The starting design was an 88-residue minibinder directed at a DUF6318 domain-containing protein from an unclassified Aeromicrobium.

Target sequence: MPPQASEDSPEGAAAFVKHYVDVFNYAAATGDVDELSRLSSPDCEGCQKYASKFRAIYSGGDRIAEKLWTLSDSDLLISRHMRVTAVINVNKGHGQTQPYKFNFDLPNEAPFVVEQLTLEETS

Starting binder: MRRLKRRVLKSPNRAEHYRKILEIIREANEEAEEEGEDREYSLRIRPNKRGVPEIIEGEFPDELVDRFERLIEEYAREERERRRRERQ

Here is the predicted structure of the unmutated complex.
């Protein structure tokens, strides 16, 4: 993990989410979800669904050929919790990408872990 | 309530400056919770074009906005004085 992603600061939180996206893509490309799981709370339902999906795909003999997530932009919202709202371009296959907003809920201070991962509703 | 929008000057102490601003927000939220209010103040931090989270935004009571602006101006003054001493 890059040293900046462990800093107890807003800059550290932003760097952590960027690193999480890289680890997500590694898990998707390999089926190895160990580090993704380490950076995710056991209580993070959204995180665990992706980890389980990658395990199932690779244990079934399939694979994911394309880089899934590309981080485009992010904002921090800080109150009782630190929420990073990230615009992620999701690879849909066949040269198609679609932007989604994901909310990464983090503890207010380092060490960071994704406590919840949710898709922001667009209206 | 008034909108705050400011840039927190890059400095060796910026993390400490954010910590002080966030403590004020935490204290205001604790007071609101103790009074039974269904209000939660939040600070949005946005990146500049290089991805550095340095633009702060939020809506707060006028007193809090004034307090934040005074702190940010004080931090900027301290940084200008630090730079001047280093050039000697």
């Amino acid at each position: 993990m890059p040293p900046q992603a462990s800093e107890d600061s807003p800059e550290g939180a932003a760097a952590f989410v960027k690193h999480y996206v890289d680890v997500f893509n590694y898990a998707a490309a390999t089926g190895d979800v160990d580090e993704l799981s380490r950076l995710s709370s056991p209580d993070c339902e959204g995180c665990q669904k992706y980890a389980s999906k990658f395990r199932a795909i690779y244990s079934g003999g399939d694979r994911i050929a394309e880089k899934l997530w590309t981080l485009s932009d992010s904002d921090l919202l800080i109150s009782r919790h630190m929420r990073v709202t990230a615009v992620i371009n999701v690879n849909k296959g066949h040269g198609q990408t679609q932007p989604y907003k994901f909310n990464f809920d983090l503890p207010n201070e380092a060490p960071f872990v994704v406590e919840q991962l949710t898709l922001e509703e667009t209206s | 309530m008034r909108r705050l929008k400011r840039r927190v000057l890059k400095s060796p102490n910026r993390a400490e400056h954010y910590r002080k601003i966030l403590e004020i927000i935490r204290e205001a939220n604790e007071e609101a919770e103790e009074e039974g209010e269904d209000r939660e103040y939040s600070l949005r931090i946005r990146p500049n074009k290089r991805g550095v989270p340095e633009i702060i935004e939020g809506e707060f009571p006028d007193e809090l906005v004034d307090r934040f602006e005074r702190l940010i101006e004080e931090y900027a003054r301290e940084e200008r004085e630090r730079r001047r001493r280093e050039r000697q």

The binder's first strand paired with target Leu76 and Ile78 through the backbones of Ile45 and Leu43, while its Arg44 and Arg46 formed salt bridges with target Asp75. Its first helix lay against target Pro10, Glu11 and Ile78, and its loop residue Glu40 engaged target Ser79 and Arg80. All structures and binding outcomes here were computed, not measured. Each step introduced mutations into the working design, the best binder up to that point.

## Step 1: I45R

In short, I45R was predicted to make binding far worse. The binder's Ile45 had rested against target Pro10 and Ile78 while hydrogen-bonding to the Leu76 backbone. With arginine, no reliable complex emerged, probably because a long, charged side chain suited this nonpolar patch poorly. Isoleucine was retained.

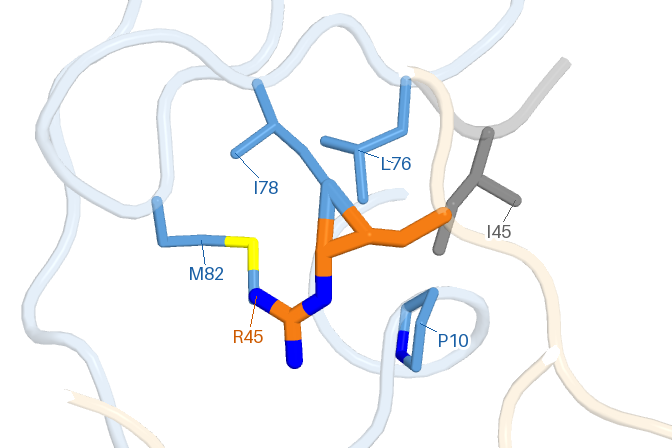
I45R near target Pro10, Leu76, Ile78 and Met82, with the old side chain gray, the new one orange and target residues blue. Only one of the repeated predictions is pictured each time, with dashes for its possible hydrogen bonds; some don't hold up in repeat predictions, and the text doesn't count them.

## Step 2: R46I

As a variant of the working design, R46I was predicted to be a weaker binder. Isoleucine could not replace the salt bridge from the binder's Arg46 to target Asp75, and the variant's placement became uncertain. The charge pair appeared to help secure the strand, and arginine stayed.

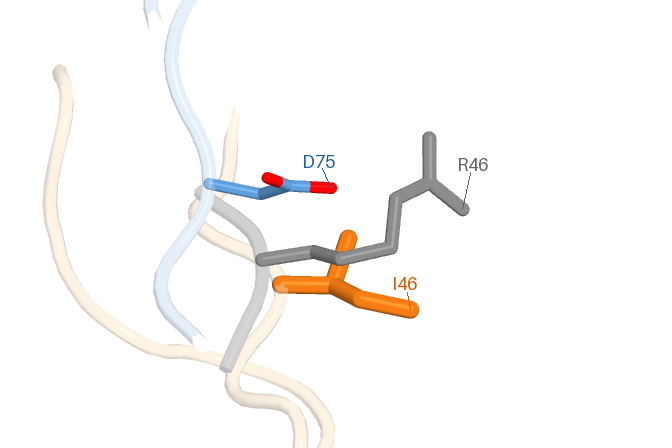
R46I beside target Asp75.

## Step 3: L22F and E57D

Bearing L22F and E57D, the binder was expected to bind with about unchanged strength. In the first helix, Phe22 kept leucine's contact with target Ile78 and also reached Met82, while position 57 remained off the interface. The added contact brought no net gain, and neither mutation was kept.

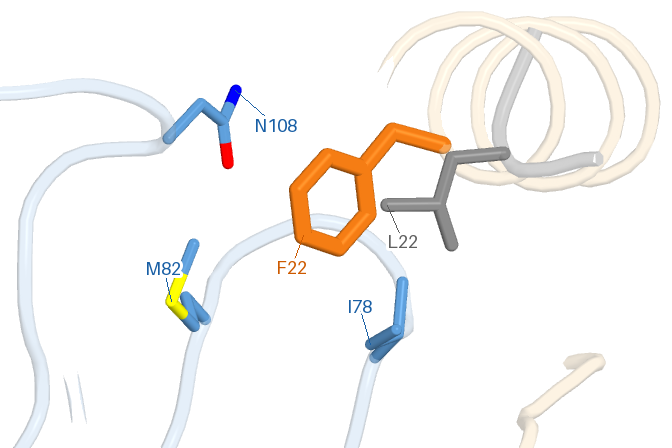
L22F among target Ile78, Met82 and Asn108.

## Step 4: R14Q and Y41H

Predicted binding for the R14Q, Y41H variant seemed level with the working design. The binder's Gln14 lost arginine's salt bridge to target Glu11, and its His41, like the tyrosine, only grazed target Ile78 and Ser79. That bridge therefore looked dispensable here. Both mutations were set aside.

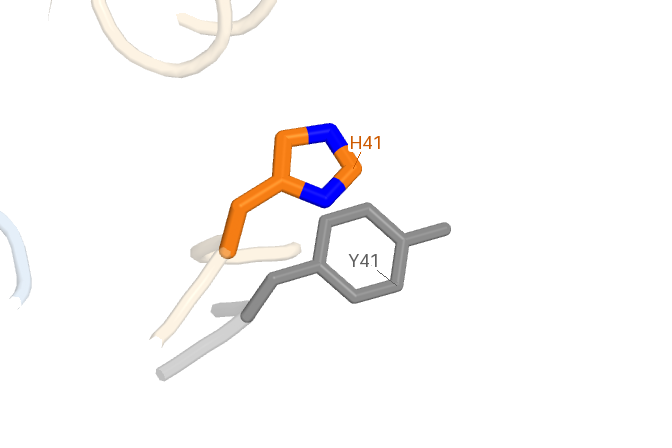
Y41H, with no target residue close enough to draw.

## Step 5: R26F and L71V

The computed outcome for R26F with L71V was better binding. The binder's Arg26 had made no lasting contact, whereas Phe26 settled against target Ile78, Ser79 and Asn108. The pose shifted, and the binder's Asn29 gained a hydrogen bond to the target Ser79 backbone. Position 71 stayed off the interface, so the new ring was the more plausible cause, though it was not tested alone. Both mutations were carried forward.

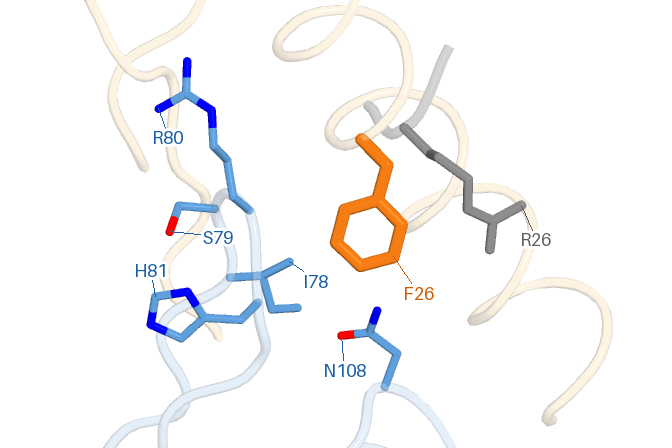
R26F beside target Ile78, Ser79, Arg80, His81 and Asn108.

## Step 6: F26R and E54Y

The variant combining F26R and E54Y was modelled as a weaker binder. The restored Arg26 merely brushed target Asn108 and Glu109, and the binder's Asn29 lost its hydrogen bond. The binder's Tyr54 reached target Glu11, apparently without making up for the missing phenylalanine. The working design stood.

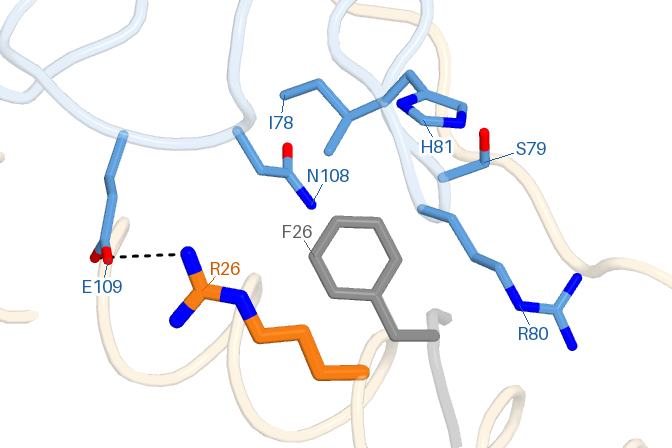
F26R near target Ile78, Ser79, Asn108 and Glu109.

## Step 7: N13Y and Y18E

With N13Y and Y18E, the binder was predicted to bind far less strongly, and no dependable pose was found. Its Asn13 had been peripheral, but its Tyr18 had covered target Asp8, Ser9, Pro10, Leu76 and Ile78. Glutamate removed that aromatic surface and brought negative charge to an acidic region, a plausible explanation, although Tyr13 may have contributed. Both were discarded.

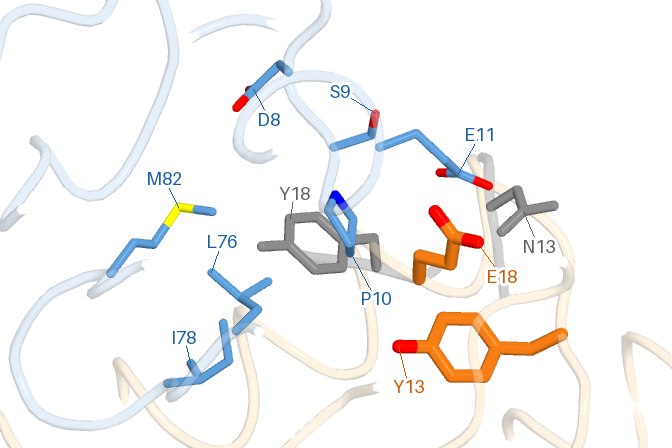
Y18E and N13Y near target Asp8, Ser9, Pro10 and Glu11.

## Step 8: L22F

Computed binding strength for L22F was higher than for the working design. The binder's Leu22 had touched only target Ile78, while Phe22 spanned Ser9, Pro10, Leu76 and Ile78, taking over the Leu76 contact from binder Tyr18. The neutral result in step 3 suggested that the ring needed the shifted pose, or that E57D had masked its benefit. L22F was adopted.

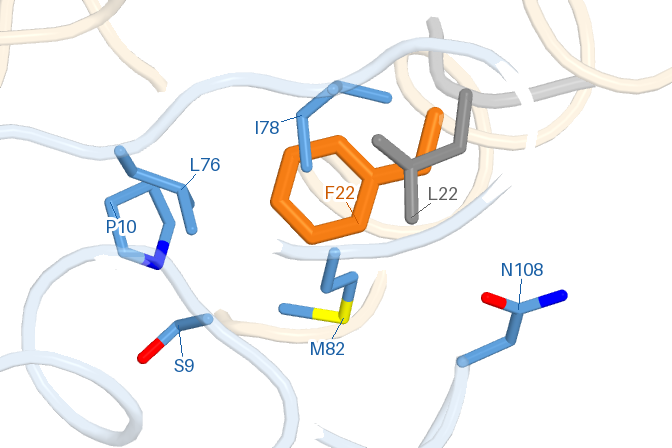
L22F against target Ser9, Pro10, Leu76 and Ile78.

## Step 9: K5E and Y18W

Together, K5E and Y18W were predicted to improve binding. The binder's Trp18 met target Ser9 and Pro10 just as tyrosine had, and its loop position 5 made no persistent contact. A broader ring may have covered the proline better, but the contacts did not explain the gain. Both were kept, although binder Glu23 now lay near the like-charged target Glu109.

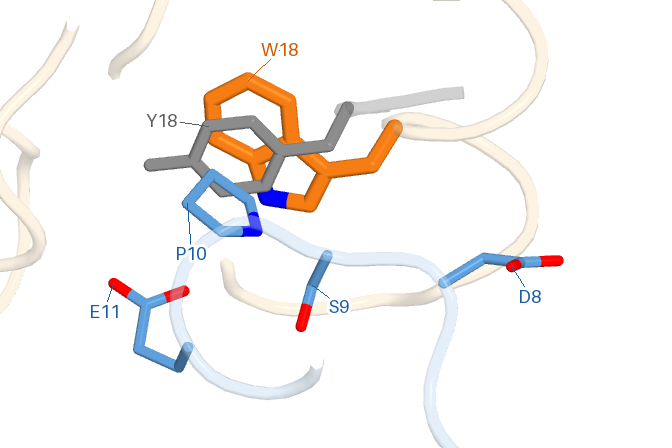
Y18W beside target Asp8, Ser9, Pro10 and Glu11.

## Step 10: F68I and I72F

Relative to the working design, the F68I, I72F variant was a stronger predicted binder. Both positions lay in the second helix, off the interface. The binder's Arg46 gained close contact with target Asp75, while its Phe22 lost touch with target Met82. Any benefit was presumably indirect, perhaps through repacking within the binder. Both were carried forward.

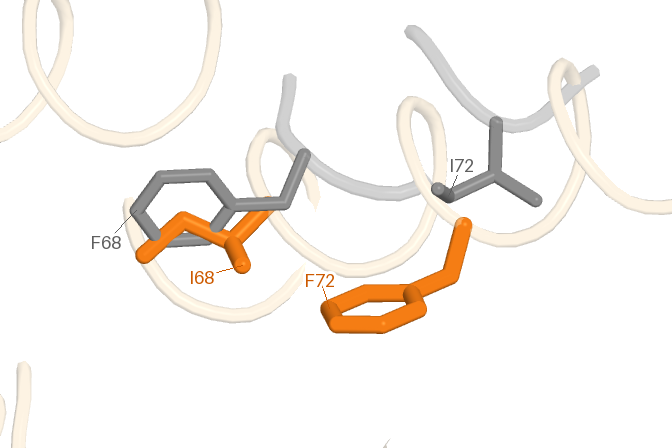
F68I and I72F, with no target residue close enough to draw.

## Step 11: L9R and F26L

Carrying L9R and F26L, the binder was expected to bind much more weakly. Its Phe26 had touched target Ile78, Ser79, Arg80, His81 and Asn108, but Leu26 reached only Arg80. Hydrophobicity alone seemed insufficient without the broad ring, though binder Arg9, away from the target, might also have disturbed the fold. Neither was kept.

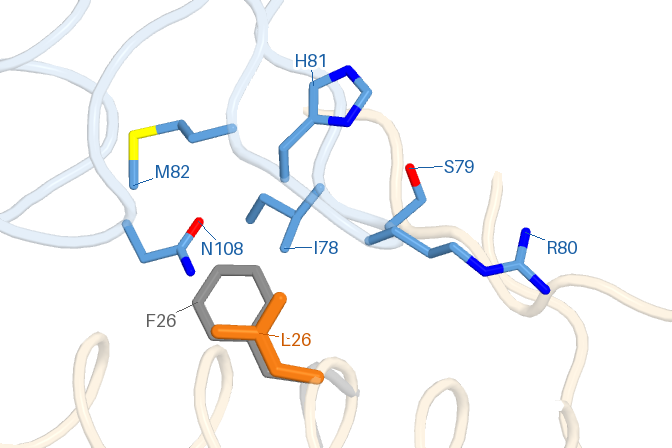
F26L among target Ile78, Ser79, Arg80, His81 and Asn108.

## Step 12: I25M and I56F

Modelled binding for I25M with I56F fell far below that of the working design. The binder's Met25 still met target Ile78, but both it and Phe26 lost Ser79. Position 56 gave up a marginal contact with target Asp75. Flexible methionine or bulky phenylalanine may have unsettled the helix against the strands, and both were dropped.

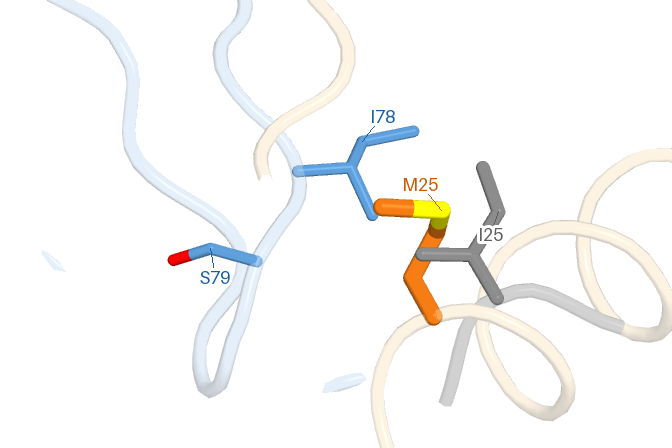
I25M beside target Ile78 and Ser79.

## Step 13: L9I, N29Q and R39A

The predicted result for L9I, N29Q and R39A was far worse binding. The binder's longer Gln29 lost asparagine's hydrogen bond to the target Ser79 backbone, Ala39 no longer skimmed target Arg80, and position 9 remained remote. Binder Glu40 also lost its hydrogen bond to target Ser79, suggesting that this polar network depended on precise geometry. None was retained.

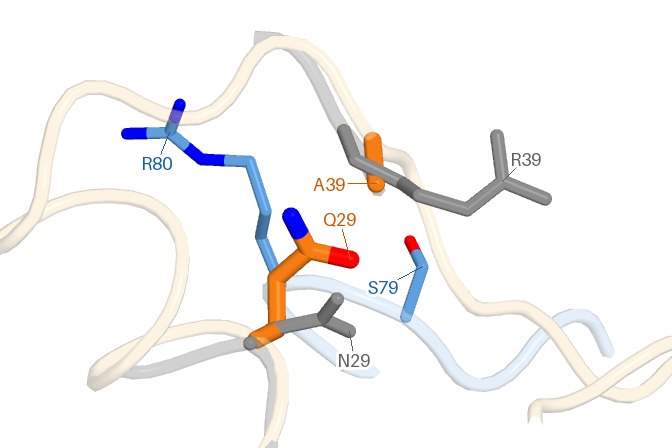
N29Q and R39A near target Ser79 and Arg80.

## Step 14: L43F

As a variant of the working design, L43F was computed to be a weaker binder. The binder's Phe43 preserved the backbone pairing with target Ile78 and added side-chain contact there, but its Arg46 fitted less closely against target Asp75. The extra bulk may have distorted the paired strand, so leucine remained.

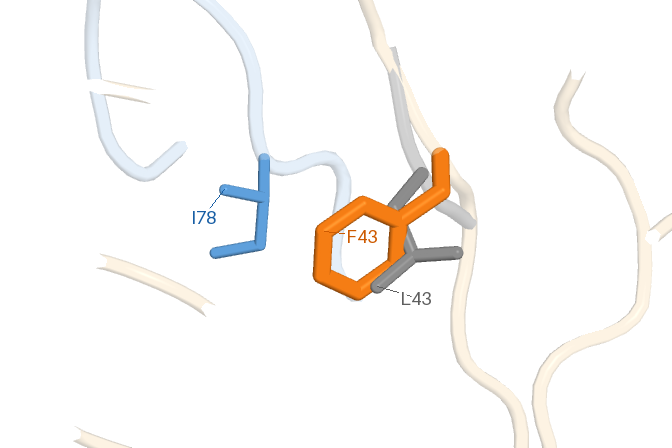
L43F beside target Ile78.

## Step 15: L9I

Bearing L9I alone, the binder was predicted to bind about as strongly as before. Neither side chain engaged the target from this loop. The loss in step 13 thus probably arose from N29Q, R39A or both. L9I was not adopted.

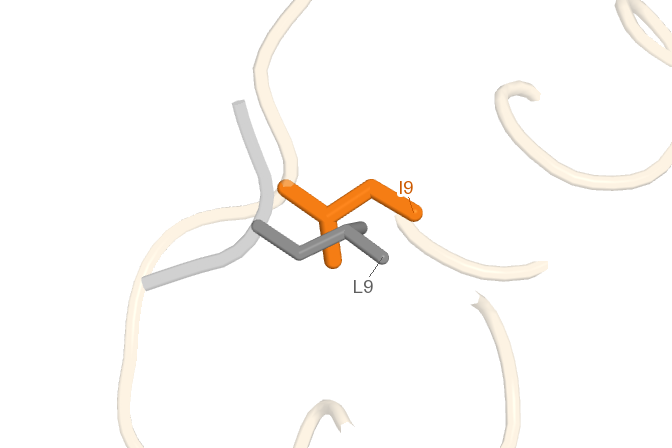
L9I, with no target residue close enough to draw.

## Step 16: F26Y, E40A and I45V

Expected binding for the F26Y, E40A, I45V variant was lower than for the working design. The binder's Tyr26 preserved phenylalanine's contacts, but Ala40 forfeited the hydrogen bond to target Ser79 and the salt bridge to Arg80. Its smaller Val45 kept the backbone pairing but lost side-chain contact with target Leu76. Either truncation could have been responsible, and all three mutations were dropped.

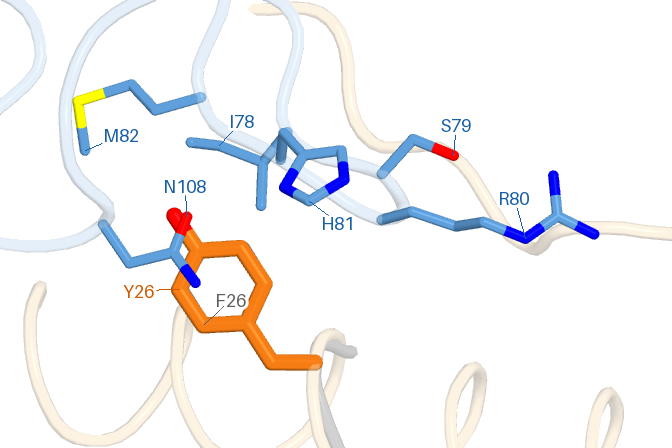
F26Y among target Ile78, Ser79, Arg80, His81 and Asn108.

## Step 17: A15F and L43K

In brief, A15F with L43K was expected to weaken binding greatly, and the complex could not be placed with confidence. The binder's Ala15 had sat just beside target Asp8 and Ser9, where a ring might not fit. Lys43 brought charge to the strand position paired with target Ile78. The effects could not be separated, and neither mutation was kept.

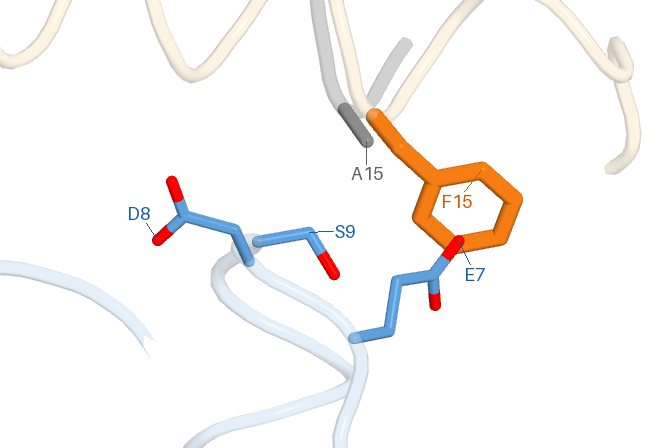
A15F, laid onto the earlier design's pose, near target Glu7, Asp8 and Ser9.

## Step 18: S11G, E23D and V52I

The variant with S11G, E23D and V52I was predicted to be a stronger binder. The binder's shorter Asp23 no longer approached target Glu109, plausibly easing repulsion. Binder positions 11 and 52 made no lasting target contact, but indirect contributions could not be excluded. All three were kept.

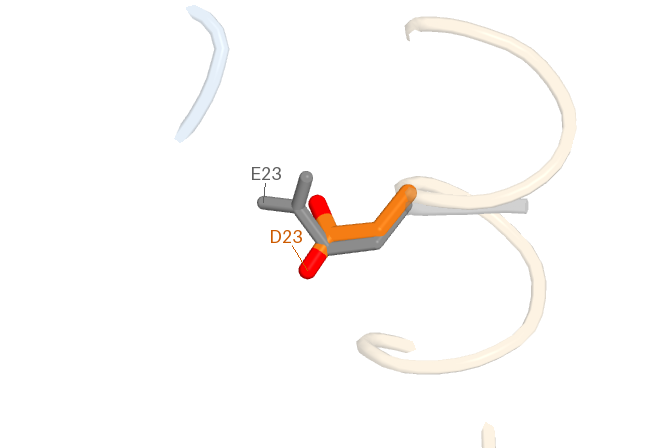
E23D, with no target residue close enough to draw.

## What the target wanted from a binder

The design from step 18 was the best overall, with a confidently modelled interface and far better predicted binding than the start.

Final binder: MRRLERRVLKGPNRAEHWRKIFDIIFEANEEAEEEGEDREYSLRIRPNKRGIPEIIEGEFPDELVDRIERVFEEYAREERERRRRERQ

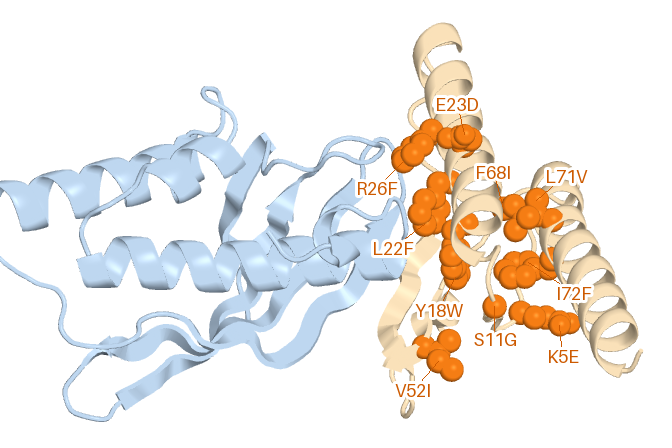
The final complex, with the target pale blue, the binder pale orange and side chains differing from the start as orange spheres.

The predictions favored a binder strand paired with target Leu76 and Ile78, carrying leucine at position 43, isoleucine at 45 and arginine at 46 opposite target Asp75. On the adjoining helix they favored aromatic rings, with Trp18 over target Pro10, Phe22 across Pro10, Leu76 and Ile78, and Phe26 against the stretch from Ile78 to His81, supported by binder Ile25. The binder's Asn29 and Glu40 supplied polar contacts to target Ser79 and Arg80.

Several of these preferences rested on combined mutations, as did some of the cautions. The predictions argued against charge at binder positions 18, 43 and 45, extra bulk at 15 or 43, loss of the ring at 26, shortening of Glu40, and an acidic side chain reaching toward target Glu109.